Interviewer: A lone arginine stands among the acidic and hydrophobic residues of this site on our target, a DUF3349 domain-containing protein from Mycobacteriaceae.

The target sequence is: MTDHELAVELLTVVFPDGCRVIEGAMAAGEDVAAVIDLVEQAALKSIPLPQNLVDAVAEFADDPAALDPDDIAAIREDLATIAALSGPGRSPIVGPLCSRAVCD

The starting minibinder, 70 residues long, is: NPLAIKRAAFRLAAKQLRKLRRNIPKMSEEEMKEIVEIIKKAAEINPAAQDYVDEGVKLVKKYLEKKAAQ

The predicted pose of the binder on its target:
Amino acid sequence: MTDHELAVELLTVVFPDGCRVIEGAMAAGEDVAAVIDLVEQAALKSIPLPQNLVDAVAEFADDPAALDPDDIAAIREDLATIAALSGPGRSPIVGPLCSRAVCD
Amino acid sequence: NPLAIKRAAFRLAAKQLRKLRRNIPKMSEEEMKEIVEIIKKAAEINPAAQDYVDEGVKLVKKYLEKKAAQ
């Protein structure tokens, strides 16, 4: 999965109505910045991600050509928060939580 | 390479805004202003980063207003 494809899939889940700032970053060719921001927003707003996206973000963080250590650490912390949303008694497959979130 | 400079400026602005969002409850007003100034300078180099300036200014204003209301 390319960084752009990952950003698009994350944007659809986290901001189904769009987010001007993140869309602007993607339009400027800054898909890496968009992915980092989207993962942060999912964690802040407690938006669960499908397991395939969780796995893709983990792989993105493991390929650090474009990431510095601070960004890798932030992604991993946010991903741990997101993964905890899928604890006992929840099923992201059965009832995906697609809450409307604002870009702030 | 002017494209590389613009990409570096954009990424700096993005990183500084994330730092602001993550740490603002623990920051002094001076630290908040310093981060916003860095973002503004990055947006002079790469105007695509203007959205990050706007978000940083809005975030700082929101927190200062919240603090004043306590």

Designer: Every structure and binding effect we discuss is a computed prediction, not a measurement.

Interviewer: What comes of the first step on the binder, Ala14Val+Asp51Phe+Glu55Ala?

Designer: It is predicted to diminish binding sharply. Originally, Ala14 in helix 1 grazes target Ala33, while Asp51 and Glu55 in helix 3 rest against target Val21. The variant cannot be placed reliably, and no single mutation can be blamed. The start remains the working design.

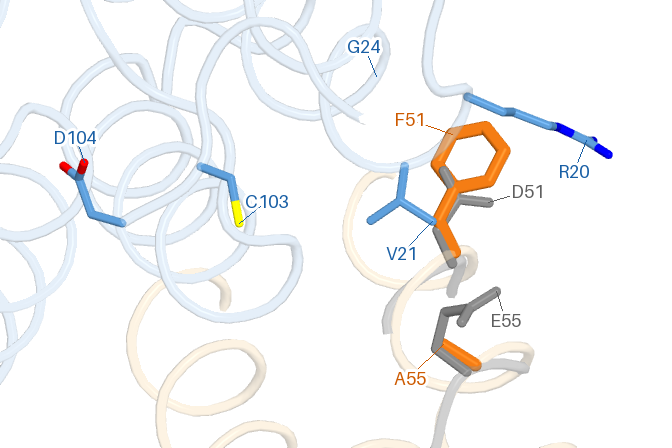
Binder Asp51Phe+Glu55Ala appears with target Arg20, Val21 and Gly24, with old side chains gray, new ones orange and target residues blue. Dashes in these pictures mark polar contacts in a single prediction; the description keeps to bonds found in a majority of the models.

Interviewer: And Leu17Phe, in helix 1?

Designer: Predicted binding gets a large boost, and this becomes the working design. Leucine has no lasting contact, whereas phenylalanine brushes target Val21. The larger ring may help cover that hydrophobic spot, but so light a touch hardly explains the gain, especially as binder Arg18 and Arg22 lose salt bridges to target Asp37 and Asp78.

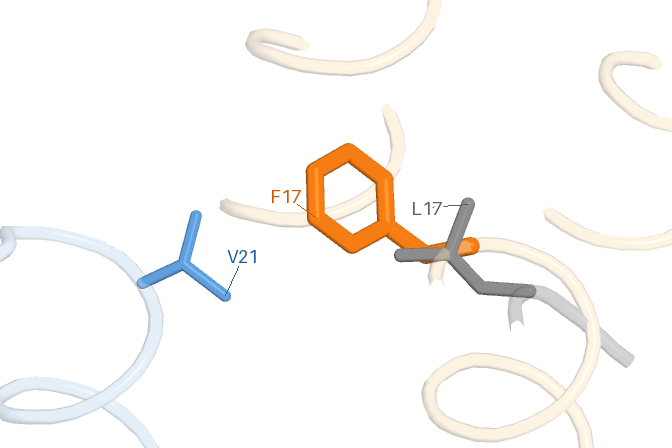
Binder Leu17Phe is shown with target Val21.

Interviewer: What about Arg7Met, earlier in that helix?

Designer: Predicted binding is essentially unchanged, so Arg7 stays. Arginine only skims target Gly29 and Glu30, and methionine skims that same glutamate, so little seems at stake.

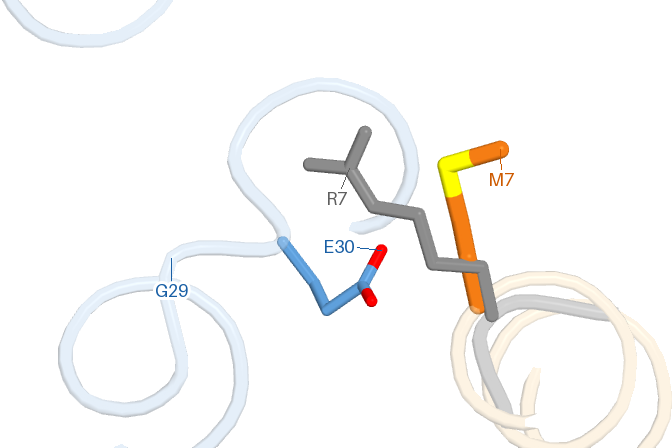
Binder Arg7Met is shown with target Gly29 and Glu30.

Interviewer: Arg21Glu reverses a charge in helix 1. What follows?

Designer: It is predicted to diminish binding. Arginine forms salt bridges with target Asp37 and Glu40 and leans on target Gln41. Glutamate keeps only a faint touch on the glutamine, and the binder shifts, plausibly because like charges repel.

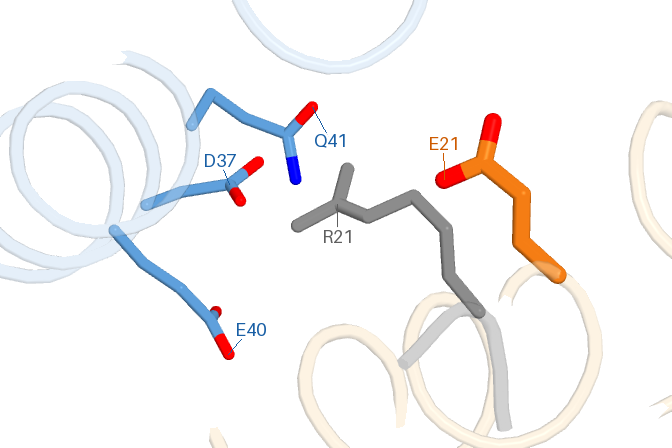
Binder Arg21Glu appears with target Asp37, Glu40 and Gln41.

Interviewer: How does Phe10His, also in helix 1, fare?

Designer: Modelled binding is greatly diminished. Phenylalanine nestles against target Ala25, Glu30 and Ala33, and histidine loses the last of these. A smaller, more polar ring probably suits the alanine methyl groups less well.

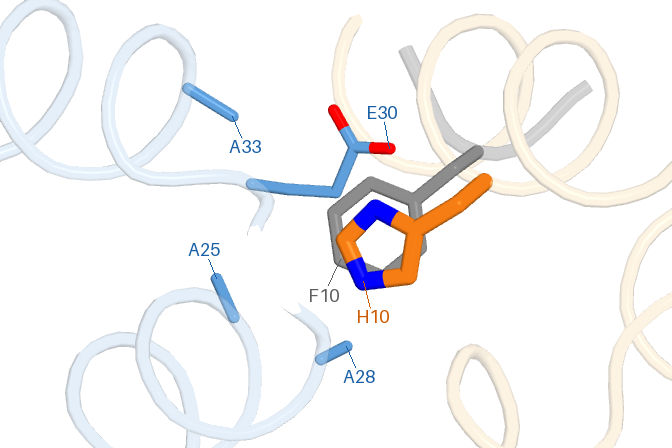
Binder Phe10His appears with target Ala25, Ala28, Glu30 and Ala33.

Interviewer: And Arg7Asn+Phe17Met+Asp54Tyr?

Designer: Together they are predicted to diminish binding strongly. Asn7 still grazes target Glu30, but Met17 loses touch with target Val21, and Tyr54, in helix 3, gives up aspartate's salt bridge to target Arg20. Either loss could matter.

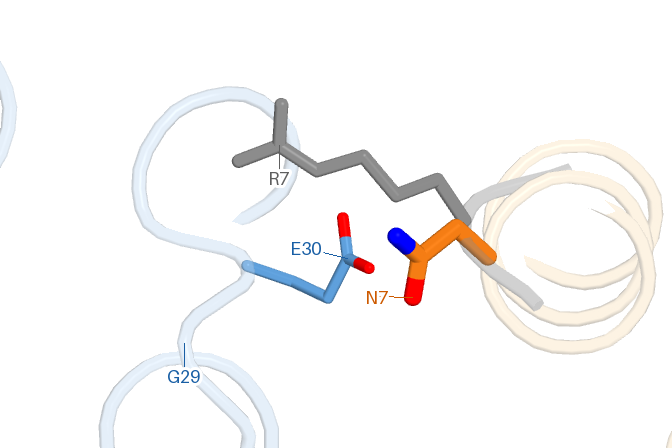
Binder Arg7Asn is drawn with target Gly29 and Glu30.

Interviewer: What does Arg11Gln+Arg21Thr+Glu34Lys do?

Designer: This step diminishes predicted binding. Arg11, in helix 1, pairs with target Glu30, lies against target Val32 and hydrogen-bonds to the backbone of target Ala66; glutamine merely brushes the glutamate. Thr21 replaces arginine's salt bridges with a hydrogen bond to target Glu40. Position 34, in helix 2, has no lasting contact either way, so lost positive charge at the interface is a likely cause.

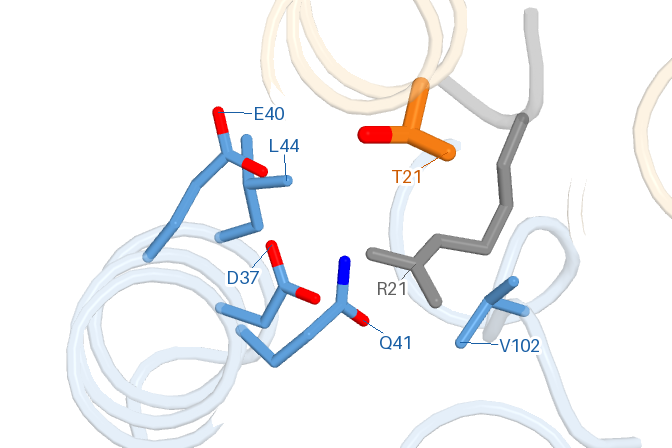
Binder Arg21Thr is drawn with target Asp37, Glu40 and Gln41.

Interviewer: What about Arg21Leu?

Designer: It is expected to diminish binding severely. No dependable bound arrangement emerges. Leucine cannot replace the salt bridges to target Asp37 and Glu40, and presumably fits poorly among their charges.

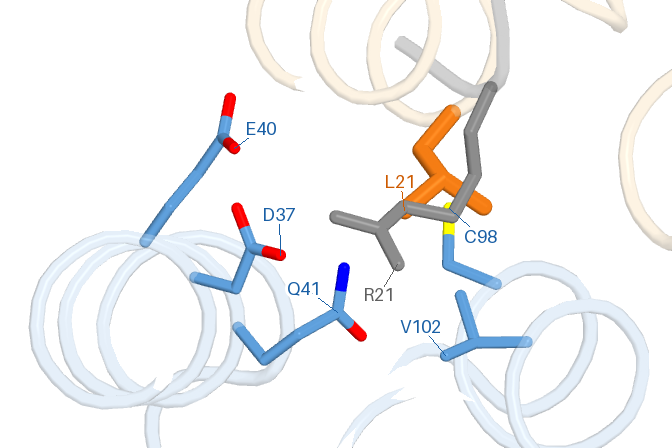
Binder Arg21Leu appears with target Asp37, Glu40 and Gln41.

Interviewer: Tyr52Phe removes a hydroxyl in helix 3. With what result?

Designer: Predicted binding diminishes. Both rings sit against target Val21, so the contacts do not explain it. The tyrosine hydrogen-bonds to target Asp37 in the starting design, but that bond is not evident in the working design.

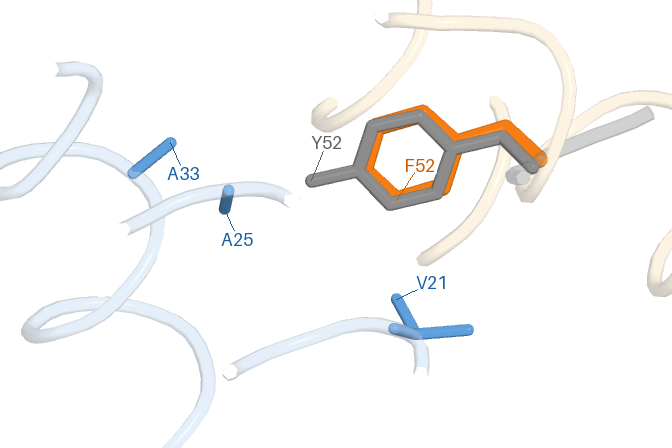
Binder Tyr52Phe is shown with target Val21, Ala25 and Ala33.

Interviewer: And Phe10Asp?

Designer: That is predicted to diminish binding greatly. The binder's placement becomes uncertain. A short acid probably cannot cover target Ala25 and Ala33 as the ring does, and may repel target Glu30.

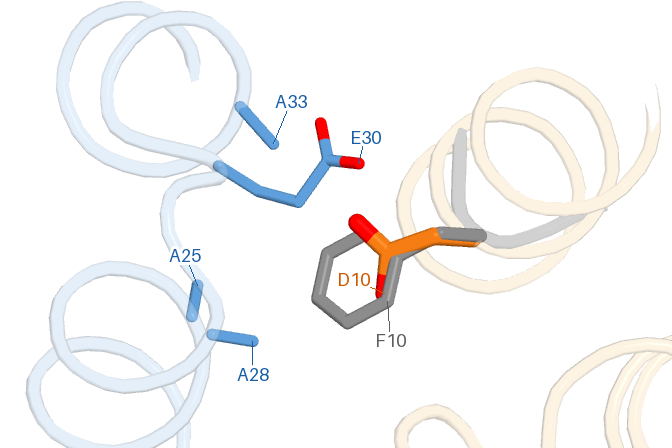
Binder Phe10Asp is overlaid on the earlier pose, with target Ala25, Glu30 and Ala33.

Interviewer: What happens with Ala48Leu, in helix 3?

Designer: Computed binding holds about level, so Ala48 stays. Leucine turns a light touch on target Ala28 into firmer packing, while binder Phe10 trades target Ala33 for Ala28 and binder Arg11 loses its bond to the target backbone. These changes may cancel.

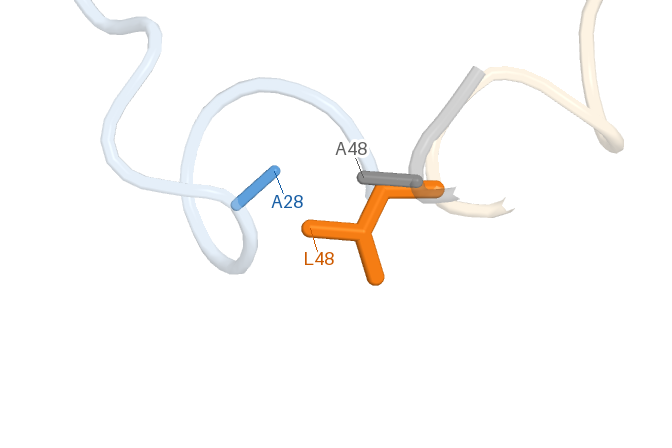
Binder Ala48Leu is drawn with target Ala28.

Interviewer: And Phe10Ile+Arg21Gly+Tyr52Met?

Designer: The combination sharply diminishes predicted binding. It removes the rings resting on target Ala25 and Val21, along with the charge facing target Asp37 and Glu40. No reliable complex results, and the effects cannot be separated.

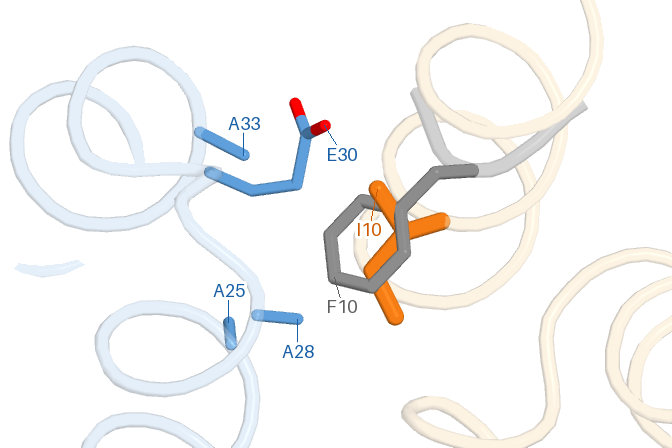
Binder Phe10Ile appears with target Ala25, Glu30 and Ala33.

Interviewer: How about Arg21Asn?

Designer: Binding is predicted to diminish. Arginine's salt bridges give way to glancing contacts with target Gln41, Leu44, Leu97, Ala101 and Val102. Asparagine and even glutamate fare better than leucine, suggesting that polarity matters here as well as charge.

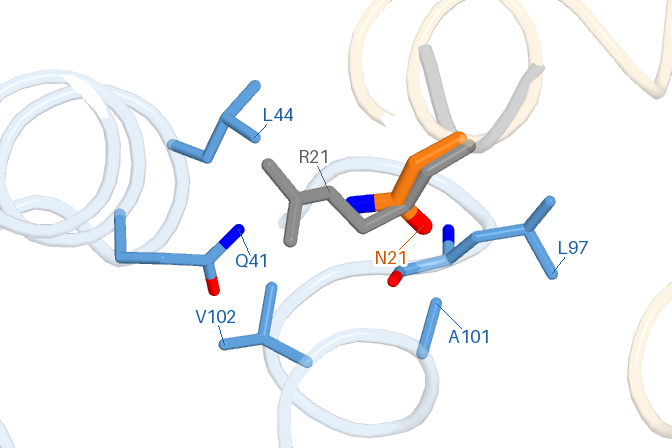
Binder Arg21Asn appears with target Gln41, Leu44 and Val102, the old binder overlaid on the new pose.

Interviewer: What does Arg11Lys do?

Designer: It is predicted to boost binding, and joins the working design. Lysine leaves target Glu30, Val32 and Ala66 for a salt bridge with Asp68, in a target loop. Binder Asp51 also settles against target Val21. The charge is conserved, so lysine's compact tip may simply suit the new partner.

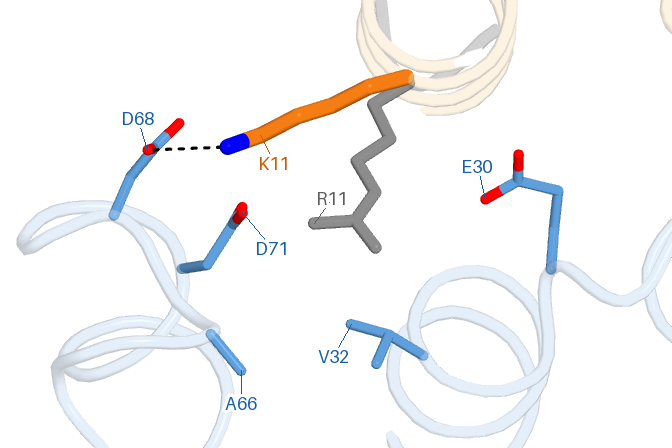
Binder Arg11Lys is shown with target Glu30, Val32, Ala66 and Asp68.

Interviewer: And Arg7Met+Arg18Glu+Asp54Thr?

Designer: Modelled binding diminishes steeply. In the working design, Arg7 now pairs with target Glu30, and Asp54 with target Arg20. Arg18, in helix 1, lies across target Ile36, Asp37 and Glu40 and bridges to target Asp71. The variant has no trustworthy placement. Reversing a charge amid those acids is a plausible cause, though this step does not isolate it.

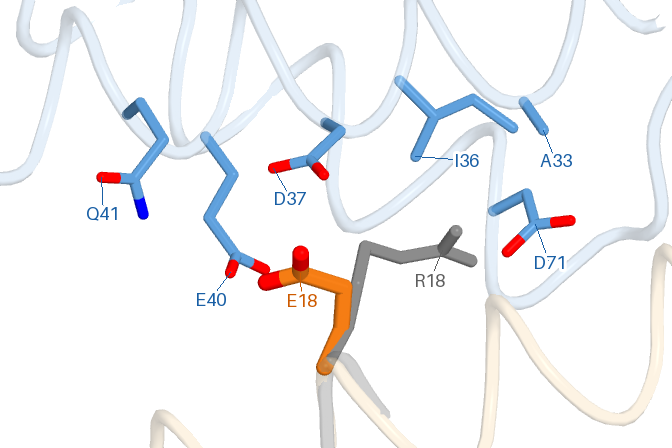
Binder Arg18Glu is overlaid on the earlier pose, with target Ile36, Asp37, Glu40 and Asp71.

Interviewer: What about Lys19Leu+Asp54Glu+Val57Leu?

Designer: This step boosts predicted binding, and all three enter the working design. Glu54 keeps aspartate's packing and salt bridge with target Arg20. Binder positions 19, in helix 1, and 57, in helix 3, make no lasting target contact before or after. The contacts leave the gain unexplained, although leucine and glutamate favor helices and might steady the fold.

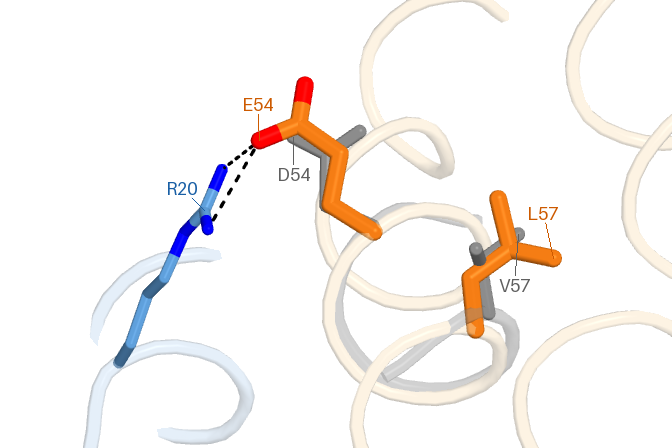
Binder Asp54Glu+Val57Leu is drawn with target Arg20.

Interviewer: How does Phe10Trp+Ala48Leu+Asp51Asn fare?

Designer: It is predicted to diminish binding heavily. The bound arrangement is unresolved. Tryptophan may be too bulky against target Ala25 and Ala33, and asparagine lacks the charge that Asp51 now offers target Arg20. Ala48Leu, beside target Ala28, is neutral alone in an earlier design, making it a weaker suspect.

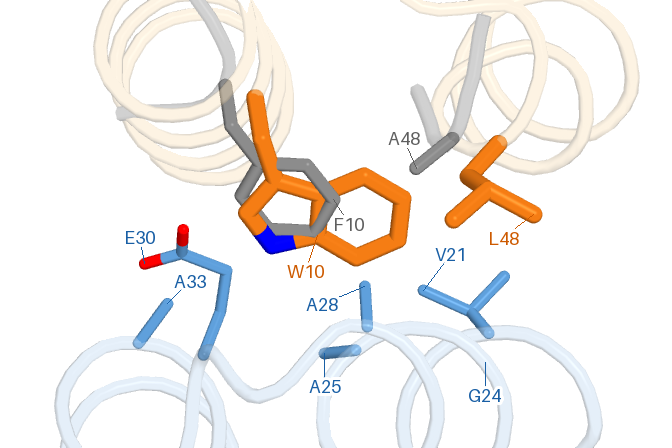
Binder Phe10Trp+Ala48Leu appears with target Ala25, Ala28, Glu30 and Ala33.

Interviewer: And Glu55Ser?

Designer: Expected binding is diminished. Glutamate rests on target Arg20 and Val21 and forms a salt bridge with the arginine, while short, neutral serine only grazes the valine. Binder Asp51 and Glu54 also lose their packing against that arginine, suggesting the acids hold it jointly.

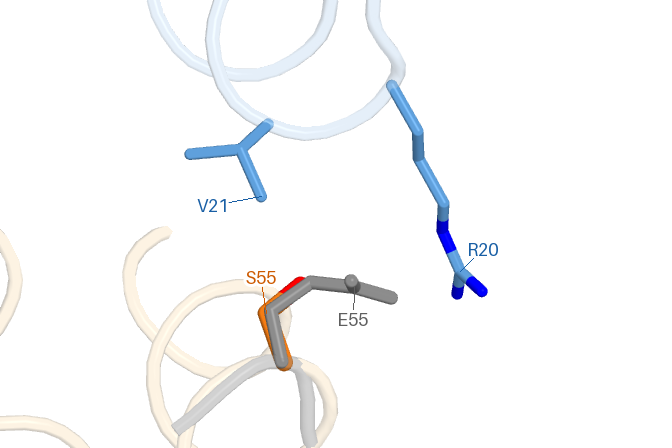
Binder Glu55Ser is shown with target Arg20 and Val21.

Interviewer: What about Glu55Trp?

Designer: It is predicted to diminish binding greatly. Tryptophan lies against target Val21, Gln41 and Val102 through Asp104, and hydrogen-bonds to the backbone of target Cys103, but forfeits the salt bridge to target Arg20. Binder Phe17 also loses its packing on target Val21, and binder Arg21 its bridge to target Asp37. The new contacts apparently cannot repay those losses.

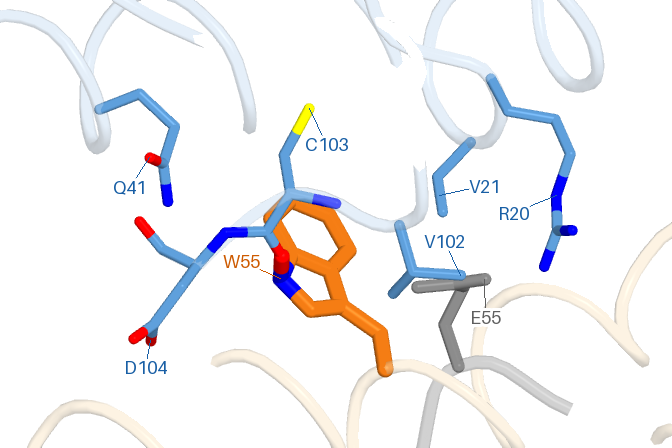
Binder Glu55Trp appears with target Arg20, Val21, Gln41 and Cys103.

Interviewer: Which design is best overall?

Designer: The one carrying Arg11Lys+Leu17Phe+Lys19Leu+Asp54Glu+Val57Leu, which together are predicted to boost binding greatly over the start.

Its sequence is: NPLAIKRAAFKLAAKQFRLLRRNIPKMSEEEMKEIVEIIKKAAEINPAAQDYVEEGLKLVKKYLEKKAAQ

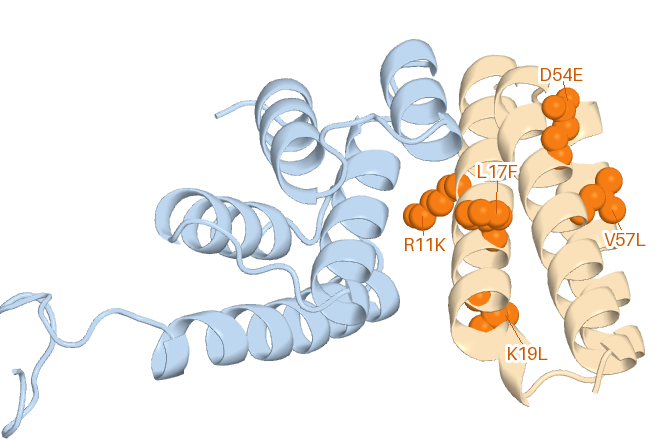
The final complex shows the target in pale blue and the binder in pale orange, with side chains changed from the start as orange spheres.

Interviewer: So what does this target want from a binder?

Designer: The predictions favor long, positive side chains along helix 1. Binder Lys11, Lys15 and Arg18 meet the target's Asp68, Asp70 and Asp71 cluster, while binder Arg21 and Arg22 meet its Asp37 and Glu40 patch. On helix 3 they favor acids, with Asp51, Glu54 and Glu55 gathered around target Arg20. Aromatic rings cover the hydrophobic surface: binder Phe10 on target Ala25 and Ala33, and binder Phe17 and Tyr52 on target Val21.

In the binder, the predictions argue against polar replacements for Phe10, giving up Arg21, removing the Tyr52 hydroxyl, or trading Glu55 for a neutral side chain, even a large one that reaches more of the target.